Mutating a nanobody against an actinomycete S26 peptidase

The starting design is a 117-residue nanobody (VHH) with no settled way of sitting on its target, so none of its residues can be assigned a reliable partner. The target is a peptidase S26 domain-containing protein from Actinomycetota, possibly just one domain of it. Every complex described here is a computed model, and every binding outcome is a prediction drawn from such models, not a measurement.

Target sequence: MASRAVGPRLEWVVRRLVVEGASMAPTYPPGERLTALRPWRRVREGDVVVVRDPRDPERWLLKRCVARRARWIEVRGDNEAASTDSRDFGPLDVADVAYVVPRPRPAPVAGPAALHGG

Starting nanobody: QVQLQESGGGLVQAGGSLRLSCKASGITLSLALVTWYRQAPGKERELVALIDSDGSTITVDSVKGRFTISRDNVQNTVYLEMNNLKPEDTAVYYCNAIDLNTNEDYWGQGTQVTVSS

Folding the sequences together gives this model.
């Protein structure tokens, strides 16, 4: 399976990124441009984060933080059918979050595709 | 049309203070990511401080404790308060705004800050 990465260089404080893959659709569809920052505040539930794939460290993932317990976060793609996330690889250390999206778009709550395709 | 206008630069002695302003039209800065950059002669442009739409800020280590970024939403203006200025702070300071809805960015023309020893 082709590895599609959101893979910023870590020395940059502000990154302009292009979404690859469908795991955050429709919130952030493939081809969407977005801005992300090195963490400037505590990562919290609802944040959209850029992390390395713990199963393939050469890949970068764009996911939503859906829970945090101390230094551990659970991440999920907004598109459940298209996402490899904490349901597959468990929680992540918040210290490994490379970037956080400022003013993240809300996750879909009642979209027909999200309800029907699950 | 989006315009950003920096002002407040000038010549100041080491240890002095300045306040830079970035006044915007055509973009609402409370819905933007606003960043101050600076560029010294012969050097690359570098980030100094930023303010997110929610009011959260970042200041780089070299100016932490000396520089403070803030926003006035009524005046649609972002400020950089610079205290205890040093000759190495000498640069042209630029305001950048990224509209977080459109992901388009805009730059001002810059304001010169010169700190004499």

Residues are numbered sequentially along each chain, not by an antibody scheme. Mutations are always in the nanobody, and each candidate is built from and compared with the incumbent, the best design so far.

1. L29F puts an aromatic ring in place of a CDR1 leucine that has no assignable contacts. Predicted affinity stays about level, and the starting design remains the incumbent. F29 makes no lasting contact with the target, which probably explains why the extra hydrophobic surface buys nothing.

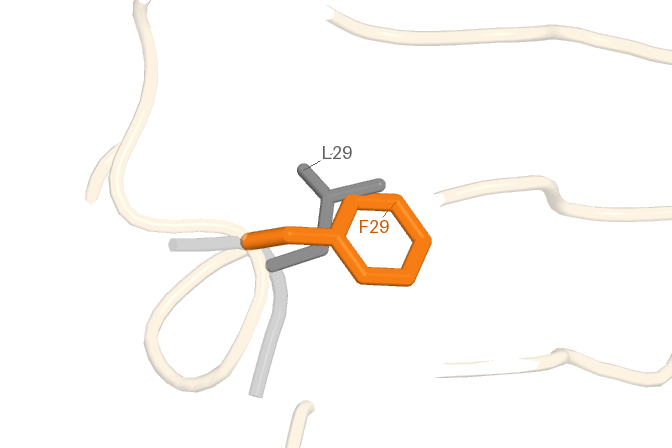
L29F, with no target residue near enough to draw; in all close-ups the old side chain is gray, the new one orange and target residues blue. Throughout, dashed lines are the polar contacts of just the one model drawn; the text goes by what most predictions agree on, which may be fewer bonds.

2. D52Y+S53Q enlarges two neighbouring CDR2 residues and removes a negative charge. Neither original residue has a known partner. The pair is predicted to weaken binding and is dropped. The nanobody still finds no definite position, so contacts cannot explain the result or apportion it between the mutations.

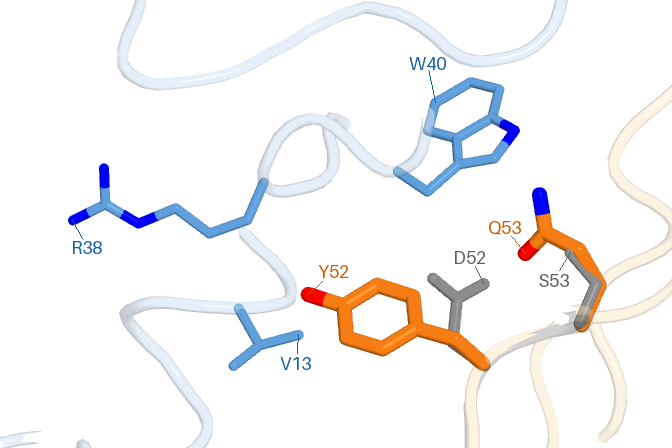
D52Y+S53Q near target V13, R38 and W40, with the old binder laid onto the new pose.

3. L50W swaps a CDR2 leucine, also without a defined partner, for the largest aromatic side chain. The result is a predicted loss, and the incumbent stands. With neither version reliably docked, there is no structural explanation to offer.

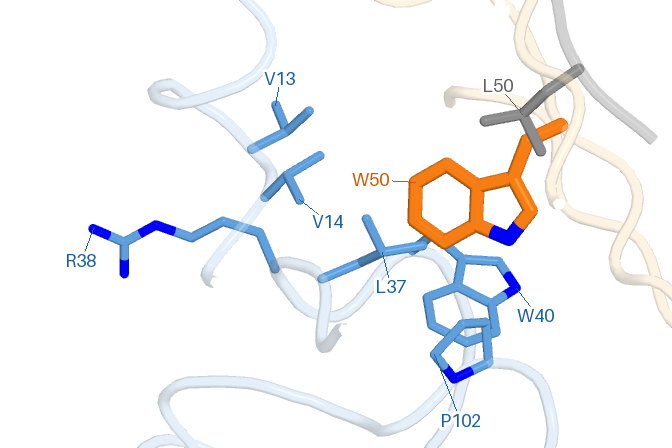
L50W with target V13, V14, L37, R38, W40 and P102.

4. N103Q lengthens a CDR3 side chain by one methylene while keeping its amide. The asparagine has no contacts that can be trusted. Predicted affinity rises sharply, and this candidate becomes the incumbent. The nanobody now docks in a defined way. Q103 lies against target R33 and L34, hydrogen bonds to both the backbone and the side chain of target T35, and uses its own backbone to bond to target R16. All of these are strand residues. The likely reason is reach: an amide can both donate and accept hydrogen bonds, and the extra carbon may bring it into register with the strand.

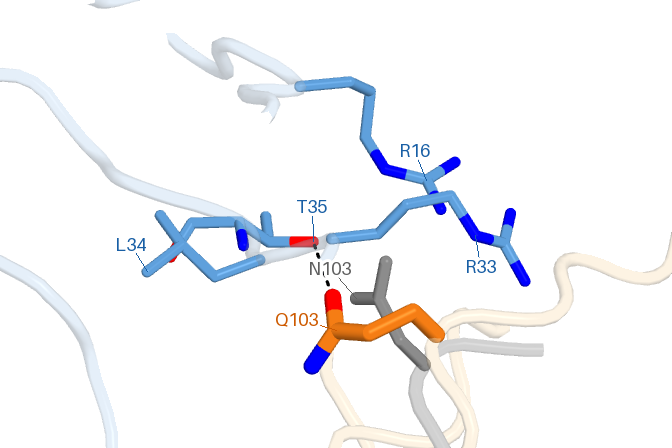
N103Q with target R16, R33, L34 and T35.

5. D52G+T102R removes a side chain in CDR2 and adds a long, positive one in CDR3. In the incumbent, D52 only grazes target W40 and P102, while the backbone of T102 hydrogen bonds to target R33. A large predicted loss follows, and both mutations are discarded. The defined docking disappears. Arginine could be repelled by this arginine-rich surface, and glycine could loosen CDR2, but their effects cannot be separated here.

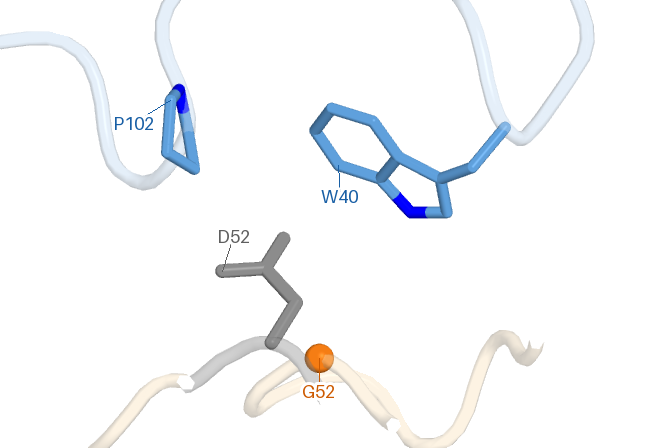
D52G with target W40 and P102.

6. L50W is now made in the Q103 background, where L50 rests against target L37. It is predicted to weaken binding severely, so the leucine stays. The model no longer settles on one arrangement. A leucine-to-leucine contact is a compact hydrophobic fit, and the indole ring probably needs more room than this spot allows.

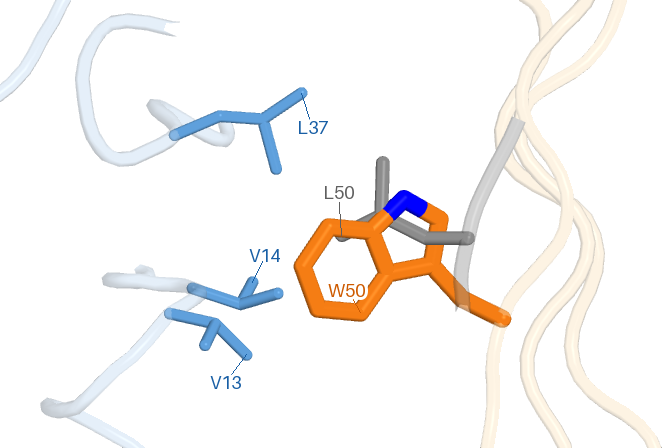
L50W with target V13, V14 and L37.

7. L100I keeps the size and hydrophobicity of a CDR3 residue but moves its branch point closer to the backbone. L100 nestles against target P102 and R103, both in a loop. Predicted affinity falls steeply, and the incumbent is unchanged. The variant has no dependable placement on the target. Shape seems to matter here as well as hydrophobicity: isoleucine may fit the proline and arginine less well, or its beta branch may alter the conformation of CDR3.

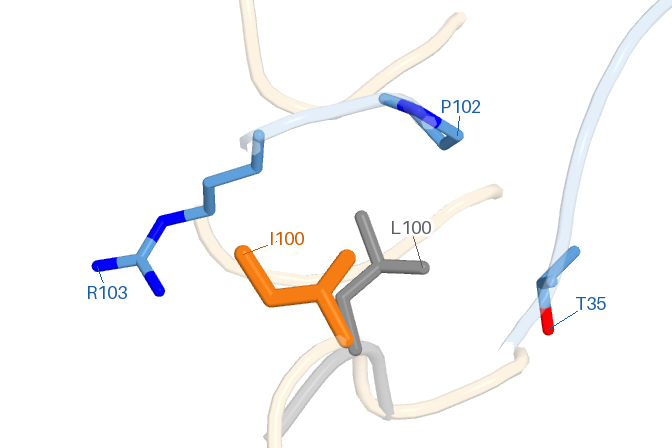
L100I near target T35, P102 and R103, with the variant laid onto the earlier design's pose.

8. S53E puts an acid at a CDR2 position where serine just brushes target R103. This is a predicted loss and is not carried forward. E53 does lie along target R103 and hydrogen bond to its backbone, and the nanobody's D52 gains a hydrogen bond to target W40. However, no salt bridge forms with that arginine, and the nanobody's L100 loses its contact with it. The new interactions may simply be worth less than the leucine packing they replace.

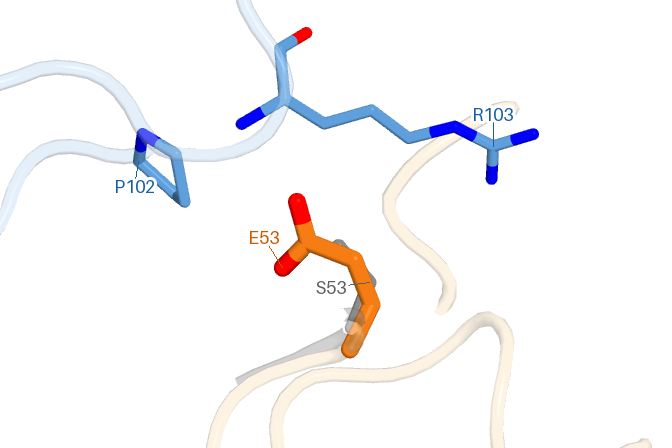
S53E with target P102 and R103.

9. L50S+L100Y makes one leucine small and polar and the other aromatic. L50 touches target L37, and L100 touches target P102 and R103. Predicted affinity drops a long way, and neither mutation is kept. The complex loses its defined geometry. Serine would plausibly leave target L37 uncovered, and tyrosine could crowd the loop. Either might be responsible, though both readings fit the idea that these sites suit leucine's particular shape.

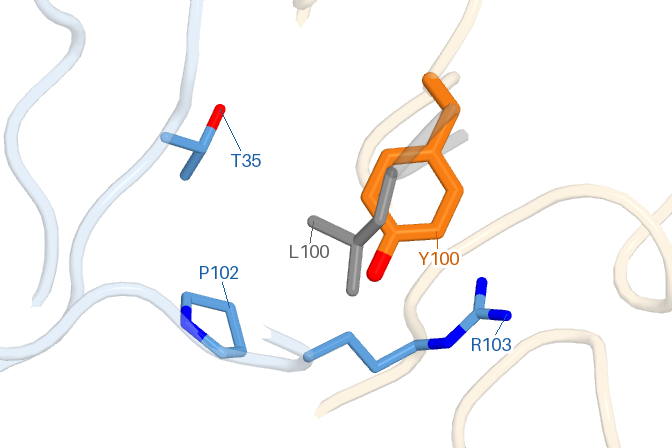
L100Y with target T35, P102 and R103.

10. Q103W replaces the glutamine that contacts target R16, R33, L34 and T35 with tryptophan. The predicted loss is large, so Q103 remains. No stable placement is found for the variant. Tryptophan has length, but it is rigid, bulky and lacks the amide's acceptor oxygen, so it probably cannot reproduce the hydrogen bonding to target T35.

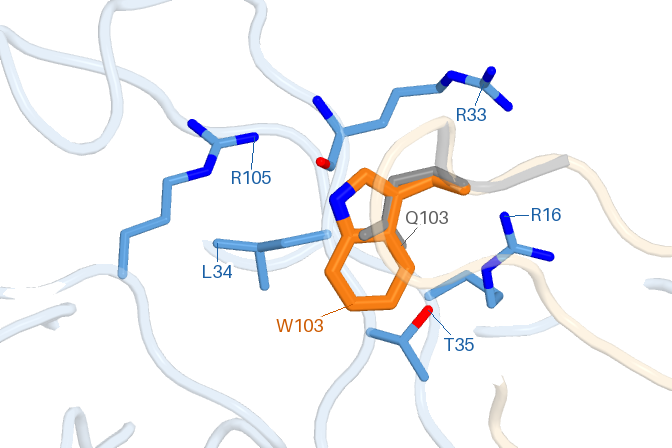
Q103W near target R16, R33, L34, T35 and R105, with the variant laid onto the earlier design's pose.

11. T102Y puts a phenol ring on the CDR3 residue whose backbone bonds to target R33. This is predicted to weaken binding greatly and is set aside. The docking becomes uncertain. The old contact does not explain this directly, since tyrosine has the same backbone atoms. Perhaps the small, branched threonine helps shape the loop next to the nanobody's Q103, a job that neither tyrosine nor the earlier arginine would do in the same way.

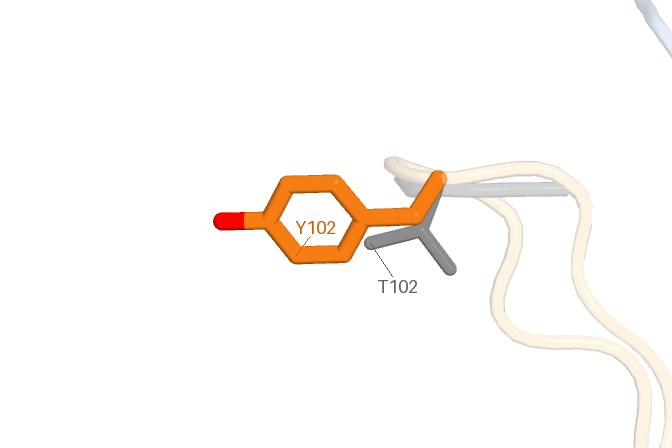
T102Y, with no target residue close enough to draw.

12. D54A trims a CDR2 aspartate to a methyl group. D54 forms a salt bridge with target R41, in a loop. Predicted affinity falls heavily, and the incumbent holds. The nanobody no longer has a well-defined position. Alanine cannot pair with arginine, which suggests that the salt bridge helps anchor CDR2.

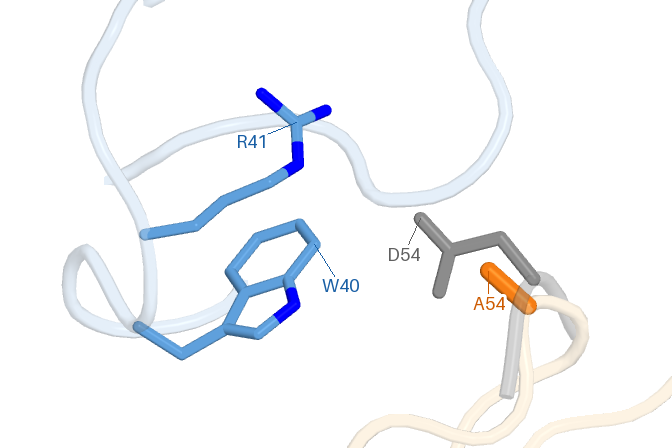
D54A with target W40 and R41.

13. D54G removes the same side chain, the partner of target R41, altogether and frees up the backbone. Again there is a large predicted loss, and D54 is retained. This variant also fails to dock consistently. Glycine tolerates tight turns that alanine does not, so the similar results point more toward the missing carboxylate than toward backbone strain.

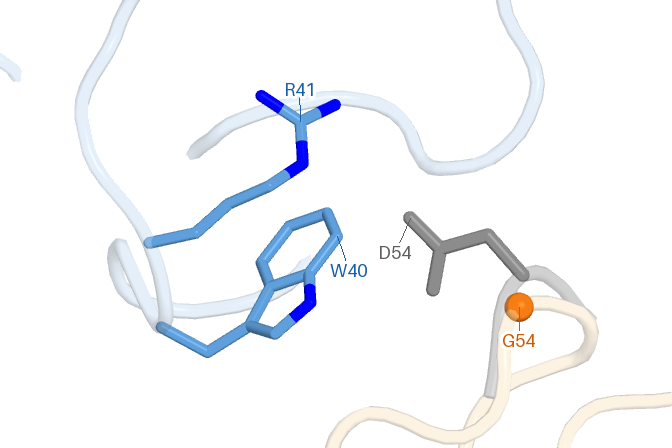
D54G with target W40 and R41.

14. I58M exchanges a branched CDR2 side chain for a longer, flexible one. I58 sits against target V13 and W40. The mutation is predicted to strengthen binding and joins N103Q in the new incumbent. M58 keeps the contact with target W40, and its neighbours shift: D52 now presses against target W40 and P102, D54 adds a salt bridge to target R44, and S56 gives up its packing against target W40. Methionine may adapt to the indole ring more easily, letting the rest of CDR2 seat better.

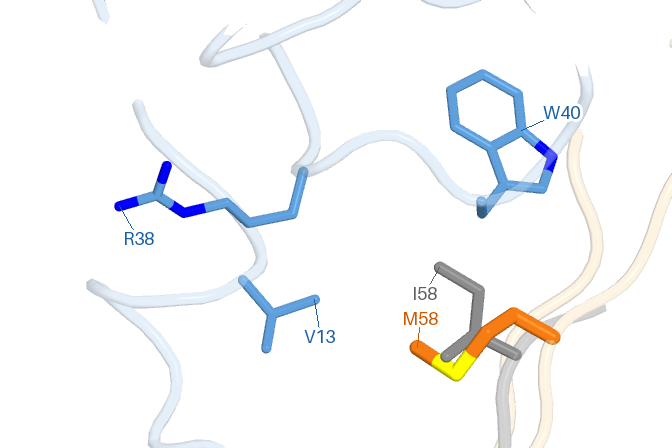
I58M with target V13, R38 and W40.

15. S56K+M58V alters two residues that meet target W40, S56 through a hydrogen bond and M58 through packing. The outcome is a predicted loss, and the incumbent keeps both residues. K56 and V58 each lie against the tryptophan, but the hydrogen bond is gone. The nanobody's D52 also loses touch with target P102, and its D105 loses a salt bridge with target R16. Lysine brings positive charge toward a basic loop, and valine restores a beta branch with less reach. Either could disturb the fit.

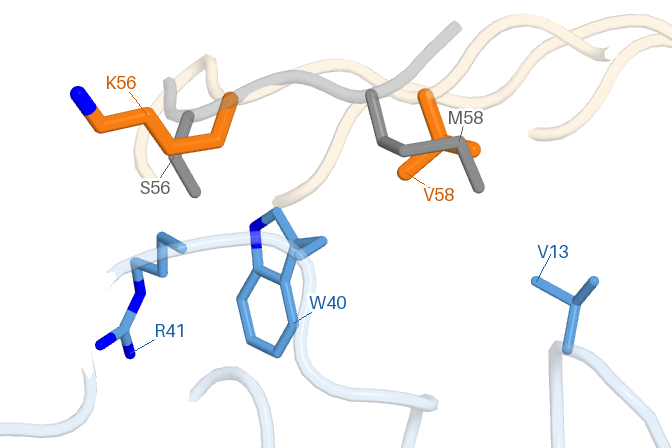
S56K+M58V with target V13, W40 and R41.

16. D52M replaces the short acid that lies against target W40 and P102 with a longer hydrophobic chain. Predicted affinity falls, so the aspartate stays. M52 contacts target L37 and W40, but polar interactions elsewhere vanish: the nanobody's D54 with target R44, its S56 with target W40, and its N101 with target R103. Aspartate may help organize CDR2, which would also be consistent with the predicted losses in the pairs containing D52Y and D52G.

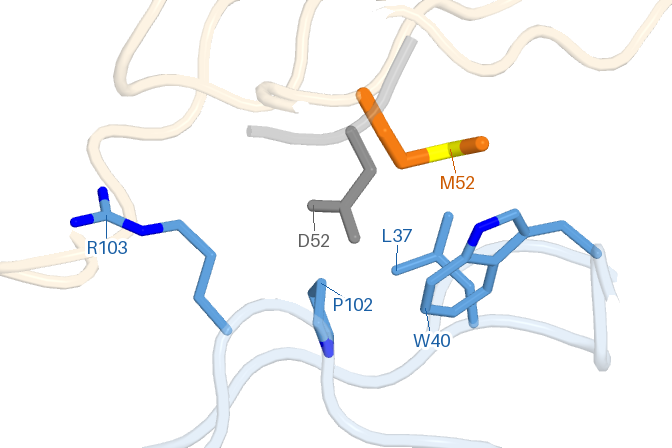
D52M with target L37, W40, P102 and R103.

17. N101E+D105E adds one acid to CDR3 and lengthens another. N101 hydrogen bonds to target R103, and D105 forms a salt bridge with target R16. Together they give a predicted gain, and this candidate takes over as the incumbent. The contacts do not explain it: both old interactions are lost, E101 only skims target R105, and E105 is in slight contact with target R16. The extra negative charge may favor the basic surface at longer range, but neither mutation can be credited alone.

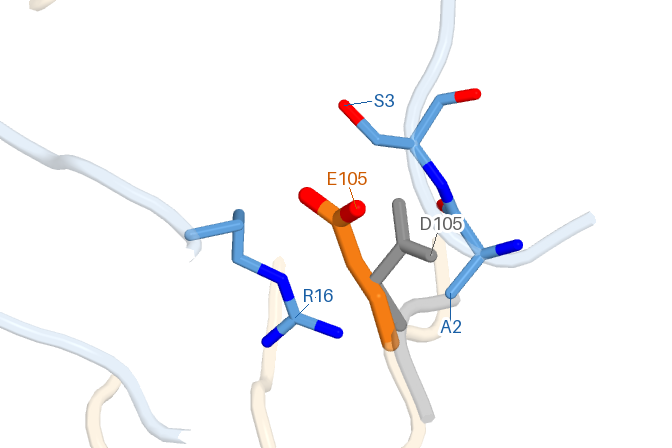
D105E with target A2, S3 and R16.

18. M58P+Q103D puts a proline in CDR2 and a short acid in CDR3. In this incumbent, M58 rests on target V13 and W40, and Q103 retains its contacts with target R16, R33, L34 and T35. The pair is predicted to weaken binding drastically and is rejected. The docking is no longer defined. Proline could distort the backbone, while aspartate is as short as the original asparagine and lacks the amide donor. The share of each is unknown.

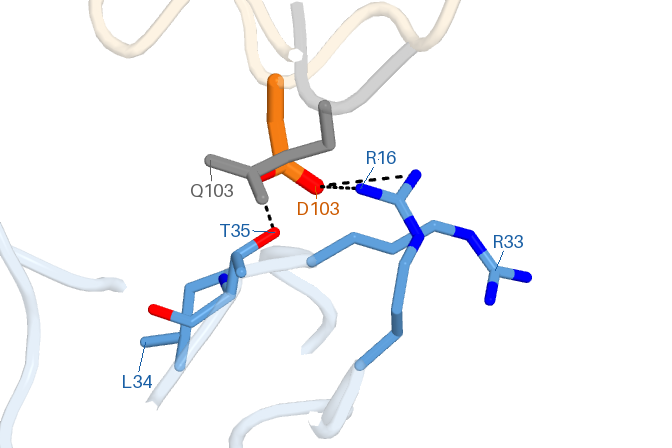
Q103D with target R16, R33, L34 and T35.

The best design overall is candidate 17, which carries I58M+N101E+N103Q+D105E. It shows a large predicted gain over the start and has a well-defined modelled interface.

Final nanobody: QVQLQESGGGLVQAGGSLRLSCKASGITLSLALVTWYRQAPGKERELVALIDSDGSTMTVDSVKGRFTISRDNVQNTVYLEMNNLKPEDTAVYYCNAIDLETQEEYWGQGTQVTVSS

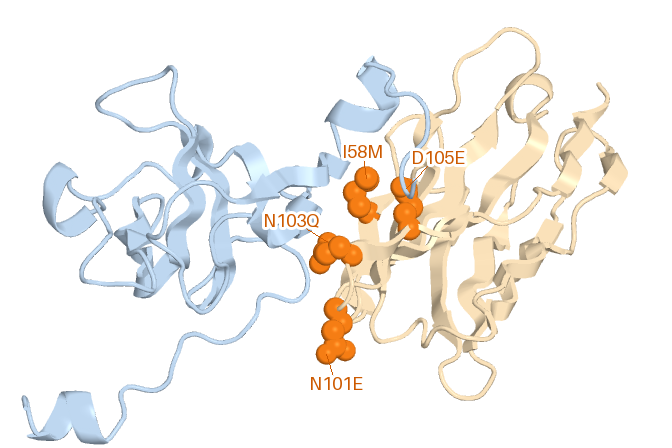
The whole final complex, with the target in pale blue, the nanobody in pale orange and side chains that differ from the start as orange spheres.

What the predictions favor against this target is a close fit to its strands and hydrophobic patch, with acids facing the surrounding arginines. In CDR3, glutamine at 103 has the length and amide to bond with target T35, and leucine at 100 fits against target P102 and R103. Threonine is preferred at 102. The nanobody's I98 against target R16 and its E104 salt bridge with target R33 add to the interface, though neither is mutated here.

In CDR2, the models favor leucine at 50 against target L37, and aspartate at 54 to pair with target R41 and R44. Around target W40, they favor aspartate at 52, a hydrogen-bonding serine at 56 and a flexible methionine at 58, although the serine is only tested within a pair. The nanobody's L33 in CDR1 covers target V14 and L37, and its framework L47 meets target V13; both are also untested.

The predictions argue against large aromatics at nanobody positions 50, 102 and 103, against even isoleucine at 100, and against removing the acid at 54. Added positive charge looks unpromising, though it appears only in paired mutations. Added negative charge depends on placement: glutamate is part of a predicted gain at 101, but gives a predicted loss at 53, where its new contacts come at the expense of existing packing.